Interviewer: What surface does this minibinder cover on its target, a DUF305 domain-containing protein from Oxalobacteraceae?

The target sequence: MRQSSRKFATAFALAVIGLGMLRSVPAVEPAISTSGGHQHAATIAAVPAAFVASREKPYGALVDDAMAIMNDGMARAPMIGHADHDFAAMMIPHHQGAVDMAKAELLYGTNPVMRRLAQEIIVTQGQEIQVMQLELKKTSAAAPASH

The starting binder: MSDDERLDALLDSLDDDQKEWLIRLLQRNPSLRAAAAEGSDDPLSDEEIIEKLKAIFRGMDDSRIALIILQDFLEEARAAR

A model of the two together, with the target as the first chain:
Amino acid sequence: MRQSSRKFATAFALAVIGLGMLRSVPAVEPAISTSGGHQHAATIAAVPAAFVASREKPYGALVDDAMAIMNDGMARAPMIGHADHDFAAMMIPHHQGAVDMAKAELLYGTNPVMRRLAQEIIVTQGQEIQVMQLELKKTSAAAPASH
Amino acid sequence: MSDDERLDALLDSLDDDQKEWLIRLLQRNPSLRAAAAEGSDDPLSDEEIIEKLKAIFRGMDDSRIALIILQDFLEEARAAR
Repeated sequence: MRQSSRKFATAFALAVIGLGMLRSVPAVEPAISTSGGHQHAATIAAVPAAFVASREKPYGALVDDAMAIMNDGMARAPMIGHADHDFAAMMIPHHQGAVDMAKAELLYGTNPVMRRLAQEIIVTQGQEIQVMQLELKKTSAAAPASH
Repeated sequence: MSDDERLDALLDSLDDDQKEWLIRLLQRNPSLRAAAAEGSDDPLSDEEIIEKLKAIFRGMDDSRIALIILQDFLEEARAAR
């Protein structure tokens, strides 16, 4: 039986009320406390407009940017129920994430095997993105043929 | 000078030795060679391979990264002679 945890919740609620929930942010996360703080929360949740391959950020932050841009692009990919279209619409942002992470490797990586793999990812998957983009544009341009 | 302009200048200034180095690097790296050949079944001339490689670098979405890669290729190929 998985019901014994109900009594934990009661005891925990009393402790929490007495300790900390009176302090600050019952309706709001701590990170959104200033007028820029709610815009601070937007900074935490914000997707970078573009990936910038720069040493101004540490490697981990570049990877976070690449992941955020990729996840946003995949979430917004238009799915129309046609396999070729839907494949490209999803794979373009997915490939871009791999390319952006490989750029971060070239900025910070010192292992020549990993750097060569990163170079190959950028060259090959970069071309695959262009091919998929071109094929999607052909489909859009063919729409005026409207049969 | 912008990175786009530096990339174009480097690509336009490749001499015969640098082109030969790039061809040999591609021969040693099948994935890169396949990308440069665009899946052609026919052998490409050295000139055709170089022009396709230039097009790849110009088509990259980040000219700074393209410069890093191109300079790494030229340095690696030269050091391996």

Designer: A mostly helical one. The target's L106, I122 and V123 offer hydrophobic surface, bordered by glutamines and the charged K103, R115, R116 and E120. Binder helices 3, 4 and 5 and nearby loops lie across it. All structures and outcomes here come from a prediction model, and real binding may differ. Each mutant is compared with the template, the best design so far.

Interviewer: What happens with W21Y in helix 2 and N29D in the following loop?

Designer: The mutant scores below the template. Position 21 has no lasting target contact either way. N29 hydrogen-bonds to the target's R116, whereas D29 lies near its E120, where like charges may repel. The binder shifts, and its L32, I56 and D72 lose contacts.

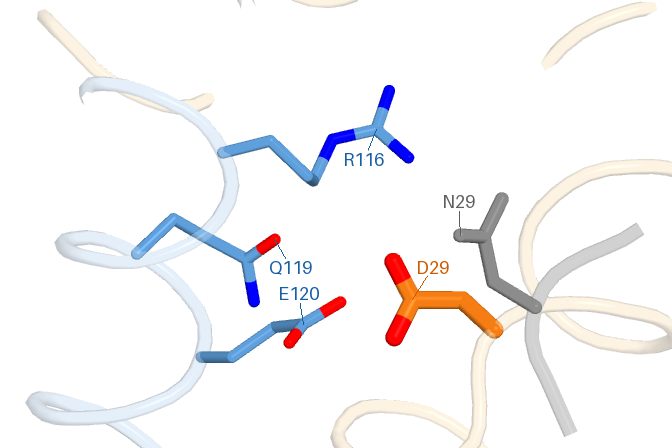
N29D near target R116, Q119 and E120, with the old side chain gray, the new one orange and target residues blue. These views use one predicted model apiece and draw its polar contacts as dashes; a bond that most other predictions lack is treated as absent in the text.

Interviewer: And L32F in helix 3, with F73L in helix 5?

Designer: That pair is less likely to bind, by the model. L32 rests against the target's E120 and V123, but F32 keeps only V123. F73 lies against target Q119, which the smaller leucine just grazes. The binder moves and loses hydrogen bonds from N29 and A35, so the original shapes may fit better.

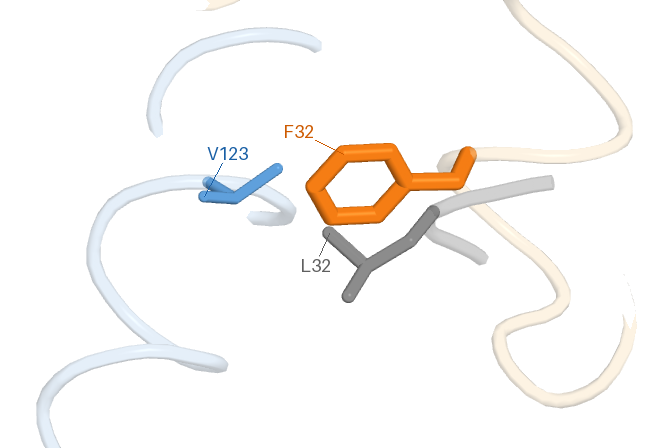
L32F beside target V123.

Interviewer: What about L25Q in helix 2 and M60F in the loop before helix 5?

Designer: It scores far below the template. L25 only brushes the target's R116, while M60 nestles against its I122. A rigid ring may not fit where flexible methionine does, but the model cannot place this mutant reliably, so the cause is uncertain.

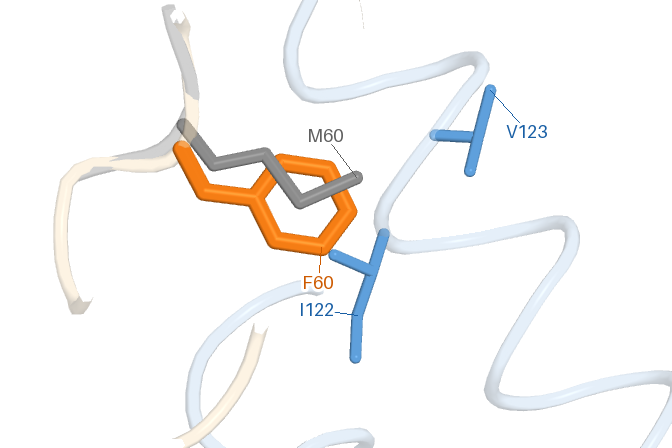
M60F with target I122 and V123.

Interviewer: Suppose G59I in helix 4 comes with R64I in helix 5?

Designer: Binding becomes far less likely, by the model. The backbone of G59 hydrogen-bonds to the target's Q130, and R64 skims its A53 and S54. A branched side chain could crowd glycine's close approach, though there is no dependable arrangement to check that against.

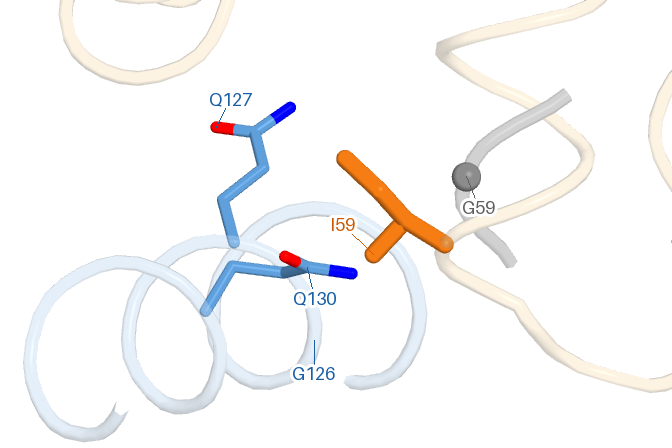
G59I near target G126, Q127 and Q130.

Interviewer: How does N29D fare alongside E76M in helix 5?

Designer: It scores far below the template, with no trustworthy placement. N29 and E76 both hold the target's R116, through a hydrogen bond and a salt bridge. Uncharged methionine cannot form that bridge, but N29D may share the blame.

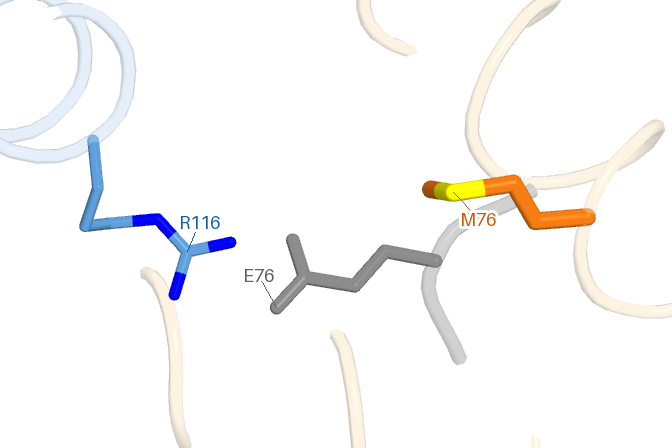
E76M beside target R116.

Interviewer: What of S31K in helix 3, with M60Y?

Designer: The model rates it far less likely to bind and finds no convincing position for it. S31 only grazes the target's E120 and T124, while M60 covers its I122. This is another aromatic ring at 60, which suggests poor fit, though neither ring is tested alone.

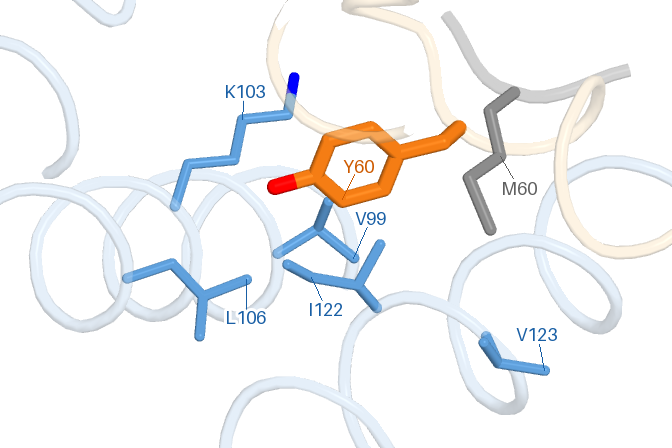
M60Y among target V99, K103, L106, I122 and V123.

Interviewer: And I69M by itself, in helix 5?

Designer: That single mutation scores far below the template. I69 sits against the target's L106, Q119 and I122, and with methionine the complex becomes uncertain. Both residues are hydrophobic, so isoleucine's branched shape probably matters.

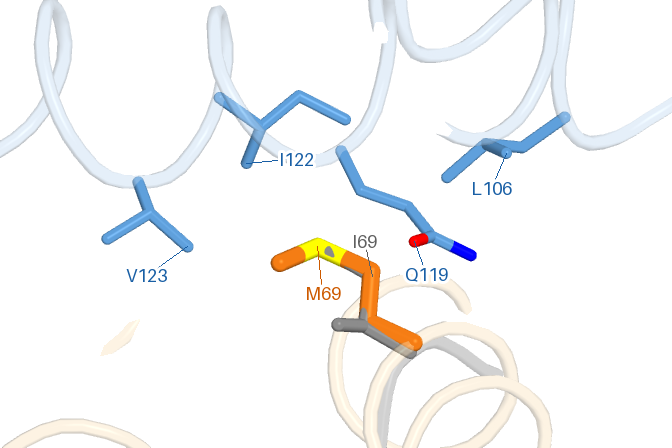
I69M among target L106, Q119, I122 and V123.

Interviewer: What do N29E and R64K do?

Designer: They make binding far less likely, by the model, and leave no reliable structure. R64K keeps the charge at a marginal contact, while N29E puts an acid in place of the hydrogen-bond partner of target R116. Every mutant with an acid at 29 scores lower, perhaps because target E120 is close, but each carries another mutation.

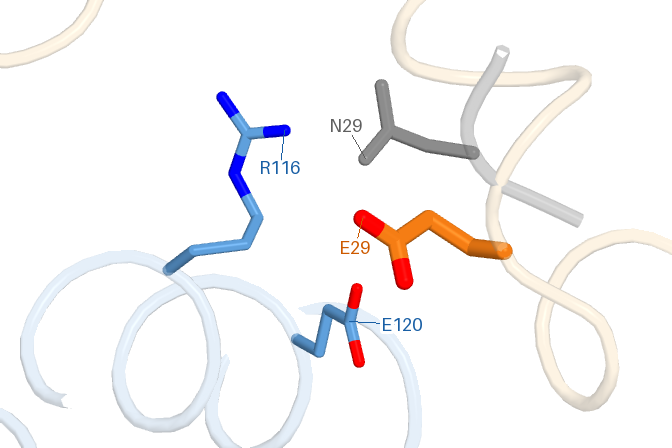
N29E near target R116 and E120.

Interviewer: What about E38R, in the loop after helix 3?

Designer: It scores far above the template and takes its place. E38 has no steady contact, and R38 only brushes the target's Q127, E128 and V131. Such light contact hardly explains the gain, although replacing a negative charge with a positive one near E128 may help.

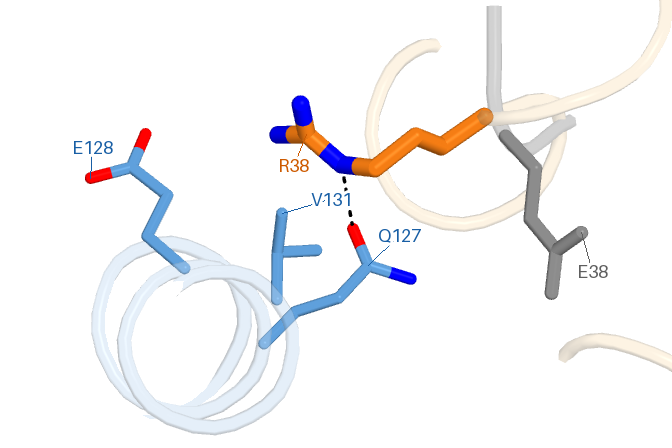
E38R near target Q127, E128 and V131.

Interviewer: With R38 in place, what comes of S31R and F73W?

Designer: This mutant is more likely to bind, by the model, and becomes the template. Where serine hardly reached, R31 lies along the target's E120 and forms a salt bridge with it. W73 keeps the contact with target Q119 and adds a hydrogen bond, which tryptophan's ring NH makes possible, while binder D72 loses its own bond to Q119. Either mutation could supply the gain.

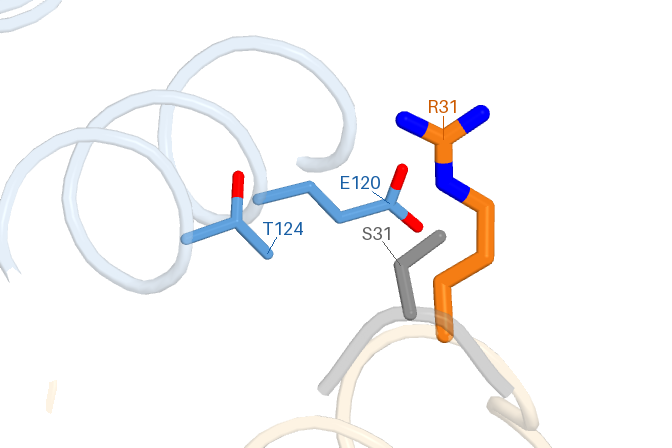
S31R beside target E120 and T124.

Interviewer: And A35M in helix 3, together with I69V?

Designer: The pair scores below the template. A35 makes a backbone hydrogen bond to the target's Q127; M35 instead leans on its V123, T124 and Q127. The shorter V69 keeps target Q119 but loses L106 and I122. The binder shifts, and the new contacts apparently fail to make up for the lost ones.

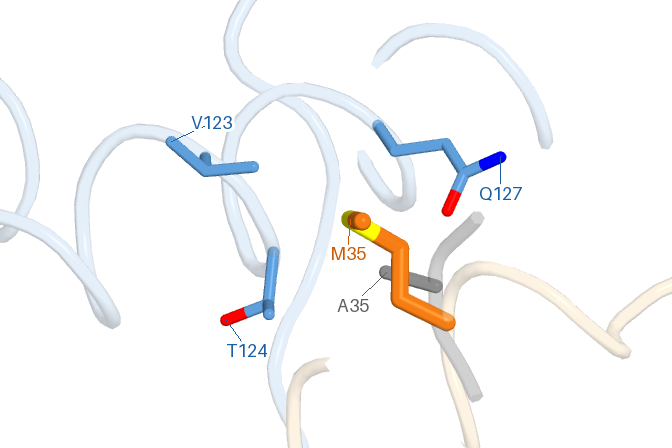
A35M against target V123, T124 and Q127.

Interviewer: How about R28S in helix 2 and D72E in helix 5?

Designer: Binding is more likely, by the model, so both enter the template. Position 28 has no lasting contact before or after. E72 keeps the salt bridge to the target's R115 and restores the hydrogen bond to its Q119, plausibly through its extra reach. Binder N29 also moves from target R116 to a hydrogen bond with E120, and R38 gains one with target Q127. Neither mutation can be credited alone.

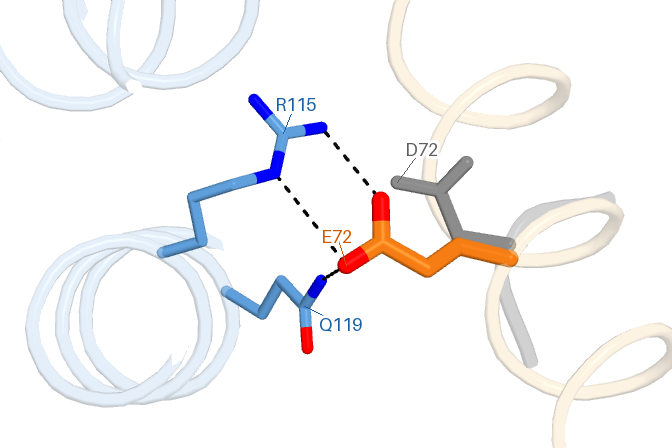
D72E with target R115 and Q119.

Interviewer: What if the charges are reversed with R38E and E76R?

Designer: The result scores below the template. E38 rests on the target's V131 but lacks arginine's hydrogen bond to Q127. R76 still touches target R116, now with like charge facing it in place of a salt bridge. Binder R31 loses its bridge too. Both reversals plausibly cost something.

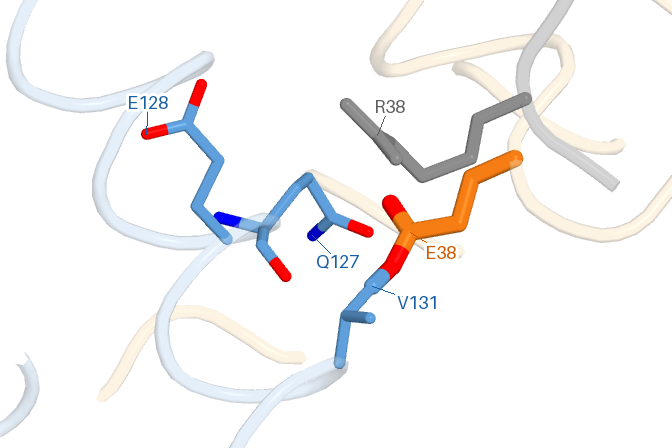
R38E near target Q127, E128 and V131.

Interviewer: What follows from M60L with I65W in helix 5?

Designer: By the model, it is less likely to bind. L60 leaves the target's I122 for V123 and G126. W65 keeps isoleucine's contacts with target A53 and K103 and adds L106 and L107. Touching more surface is not enough here, and losing the contact between position 60 and I122 may offset it.

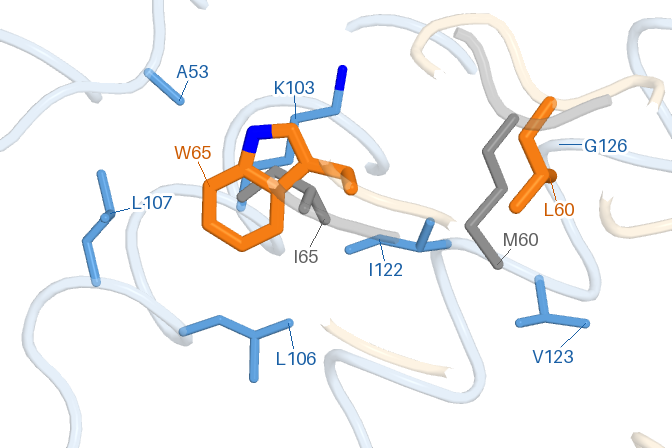
I65W and M60L among target A53, K103, L106, L107, I122, V123 and G126.

Interviewer: And I65L with I69F?

Designer: That mutant falls far below the template, and its placement is unreliable. I65 had met the target's A53 and K103, and I69 its L106, Q119 and I122. Both replacements remain hydrophobic, so shape is again the likely issue, especially given I69M.

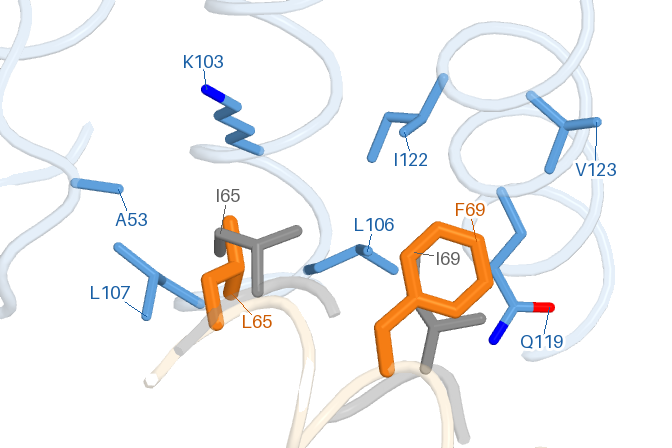
I69F and I65L near target A53, K103, L106, L107, Q119, I122 and V123.

Interviewer: What does E72R do alone?

Designer: It leaves the design far less likely to bind, by the model. The salt bridge to the target's R115 and the hydrogen bond to its Q119 both go, and R72 merely grazes Q119. Binder R31 also loses its bridge, and R64 its hydrogen bond to the backbone of target A53. With aspartate and glutamate both pairing with R115, this position appears to need an acid.

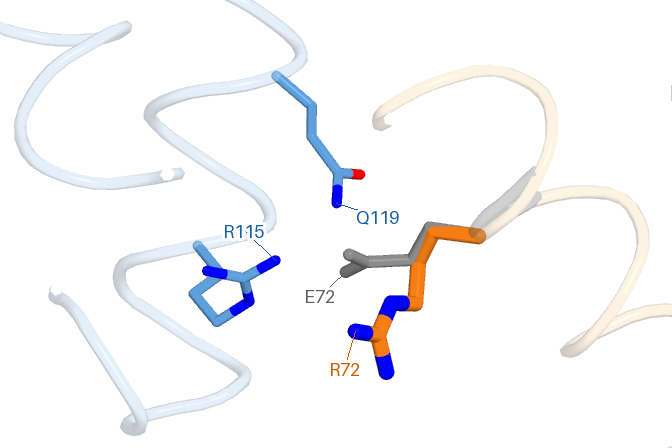
E72R near target R115 and Q119.

Interviewer: How do I65V and E76D compare?

Designer: Together they score below the template. V65 keeps the target's K103 but no longer reaches its A53, while D76 still forms the salt bridge to target R116. The lost contact is the visible difference, though the shorter acid could also matter.

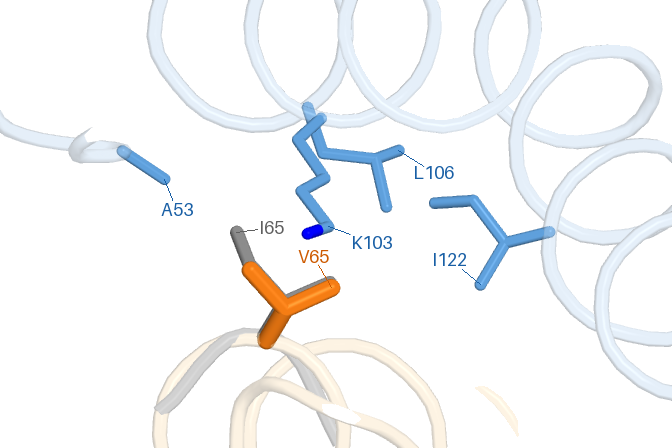
I65V with target A53, K103, L106 and I122.

Interviewer: And R31E with D61L, in the loop before helix 5?

Designer: The model makes that far less likely to bind. E31 gives up the salt bridge to the target's E120 and scarcely reaches it. D61 sits near the like-charged target D100, but it also hydrogen-bonds to Q96 and pairs with K103, and leucine keeps no steady contact at all. Binder N29, G59 and W73 lose contacts too. Removing the charge pairs probably outweighs any relief near D100.

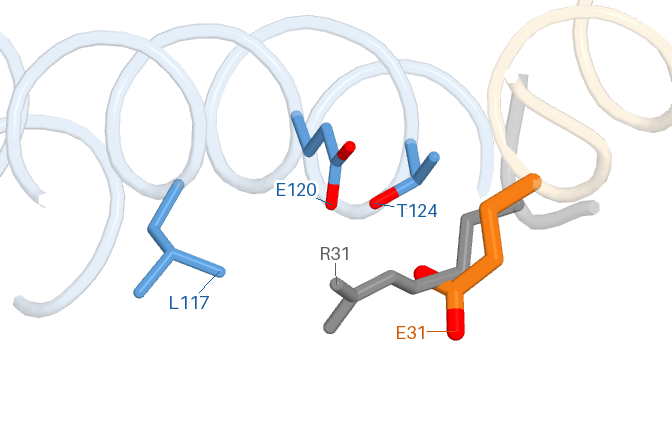
R31E near target L117, E120 and T124.

Interviewer: Which design comes out best overall?

Designer: The template carrying R28S, S31R, E38R, D72E and F73W. It scores far above the start, and its predicted interface is confident.

Its sequence: MSDDERLDALLDSLDDDQKEWLIRLLQSNPRLRAAAARGSDDPLSDEEIIEKLKAIFRGMDDSRIALIILQEWLEEARAAR

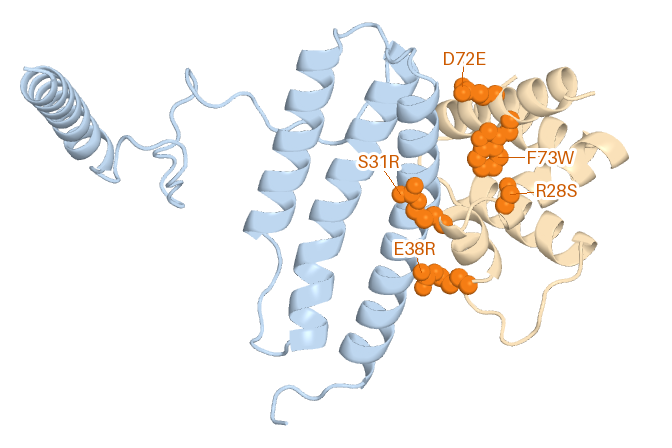
The whole final complex, with the target pale blue, the binder pale orange and the side chains that differ from the start as orange spheres.

Interviewer: So what does this target want from a binder?

Designer: The predictions favor a closely fitted hydrophobic center: binder I69 against target L106 and I122, M60 against I122, L32 and I56 against V123, and I65 beside A53 and K103. Small residues at 35 and 59 seem to suit the backbone hydrogen bonds to target Q127 and Q130.

Around that center they favor complementary charge. Binder acids at 61, 72 and 76 face the target's K103, R115 and R116, and arginines at 31 and 38 lie by its E120 and Q127. Neutral N29 hydrogen-bonds to target E120, and W73 to Q119.

They disfavor reversing those charges, placing an acid at 29 or an aromatic ring at 60, and reshaping the isoleucines at 65 and 69. The evidence is clearest for arginine at 38, isoleucine at 69 and an acid at 72, where single mutations isolate the effect. The rest is inferred from paired mutations and modelled contacts.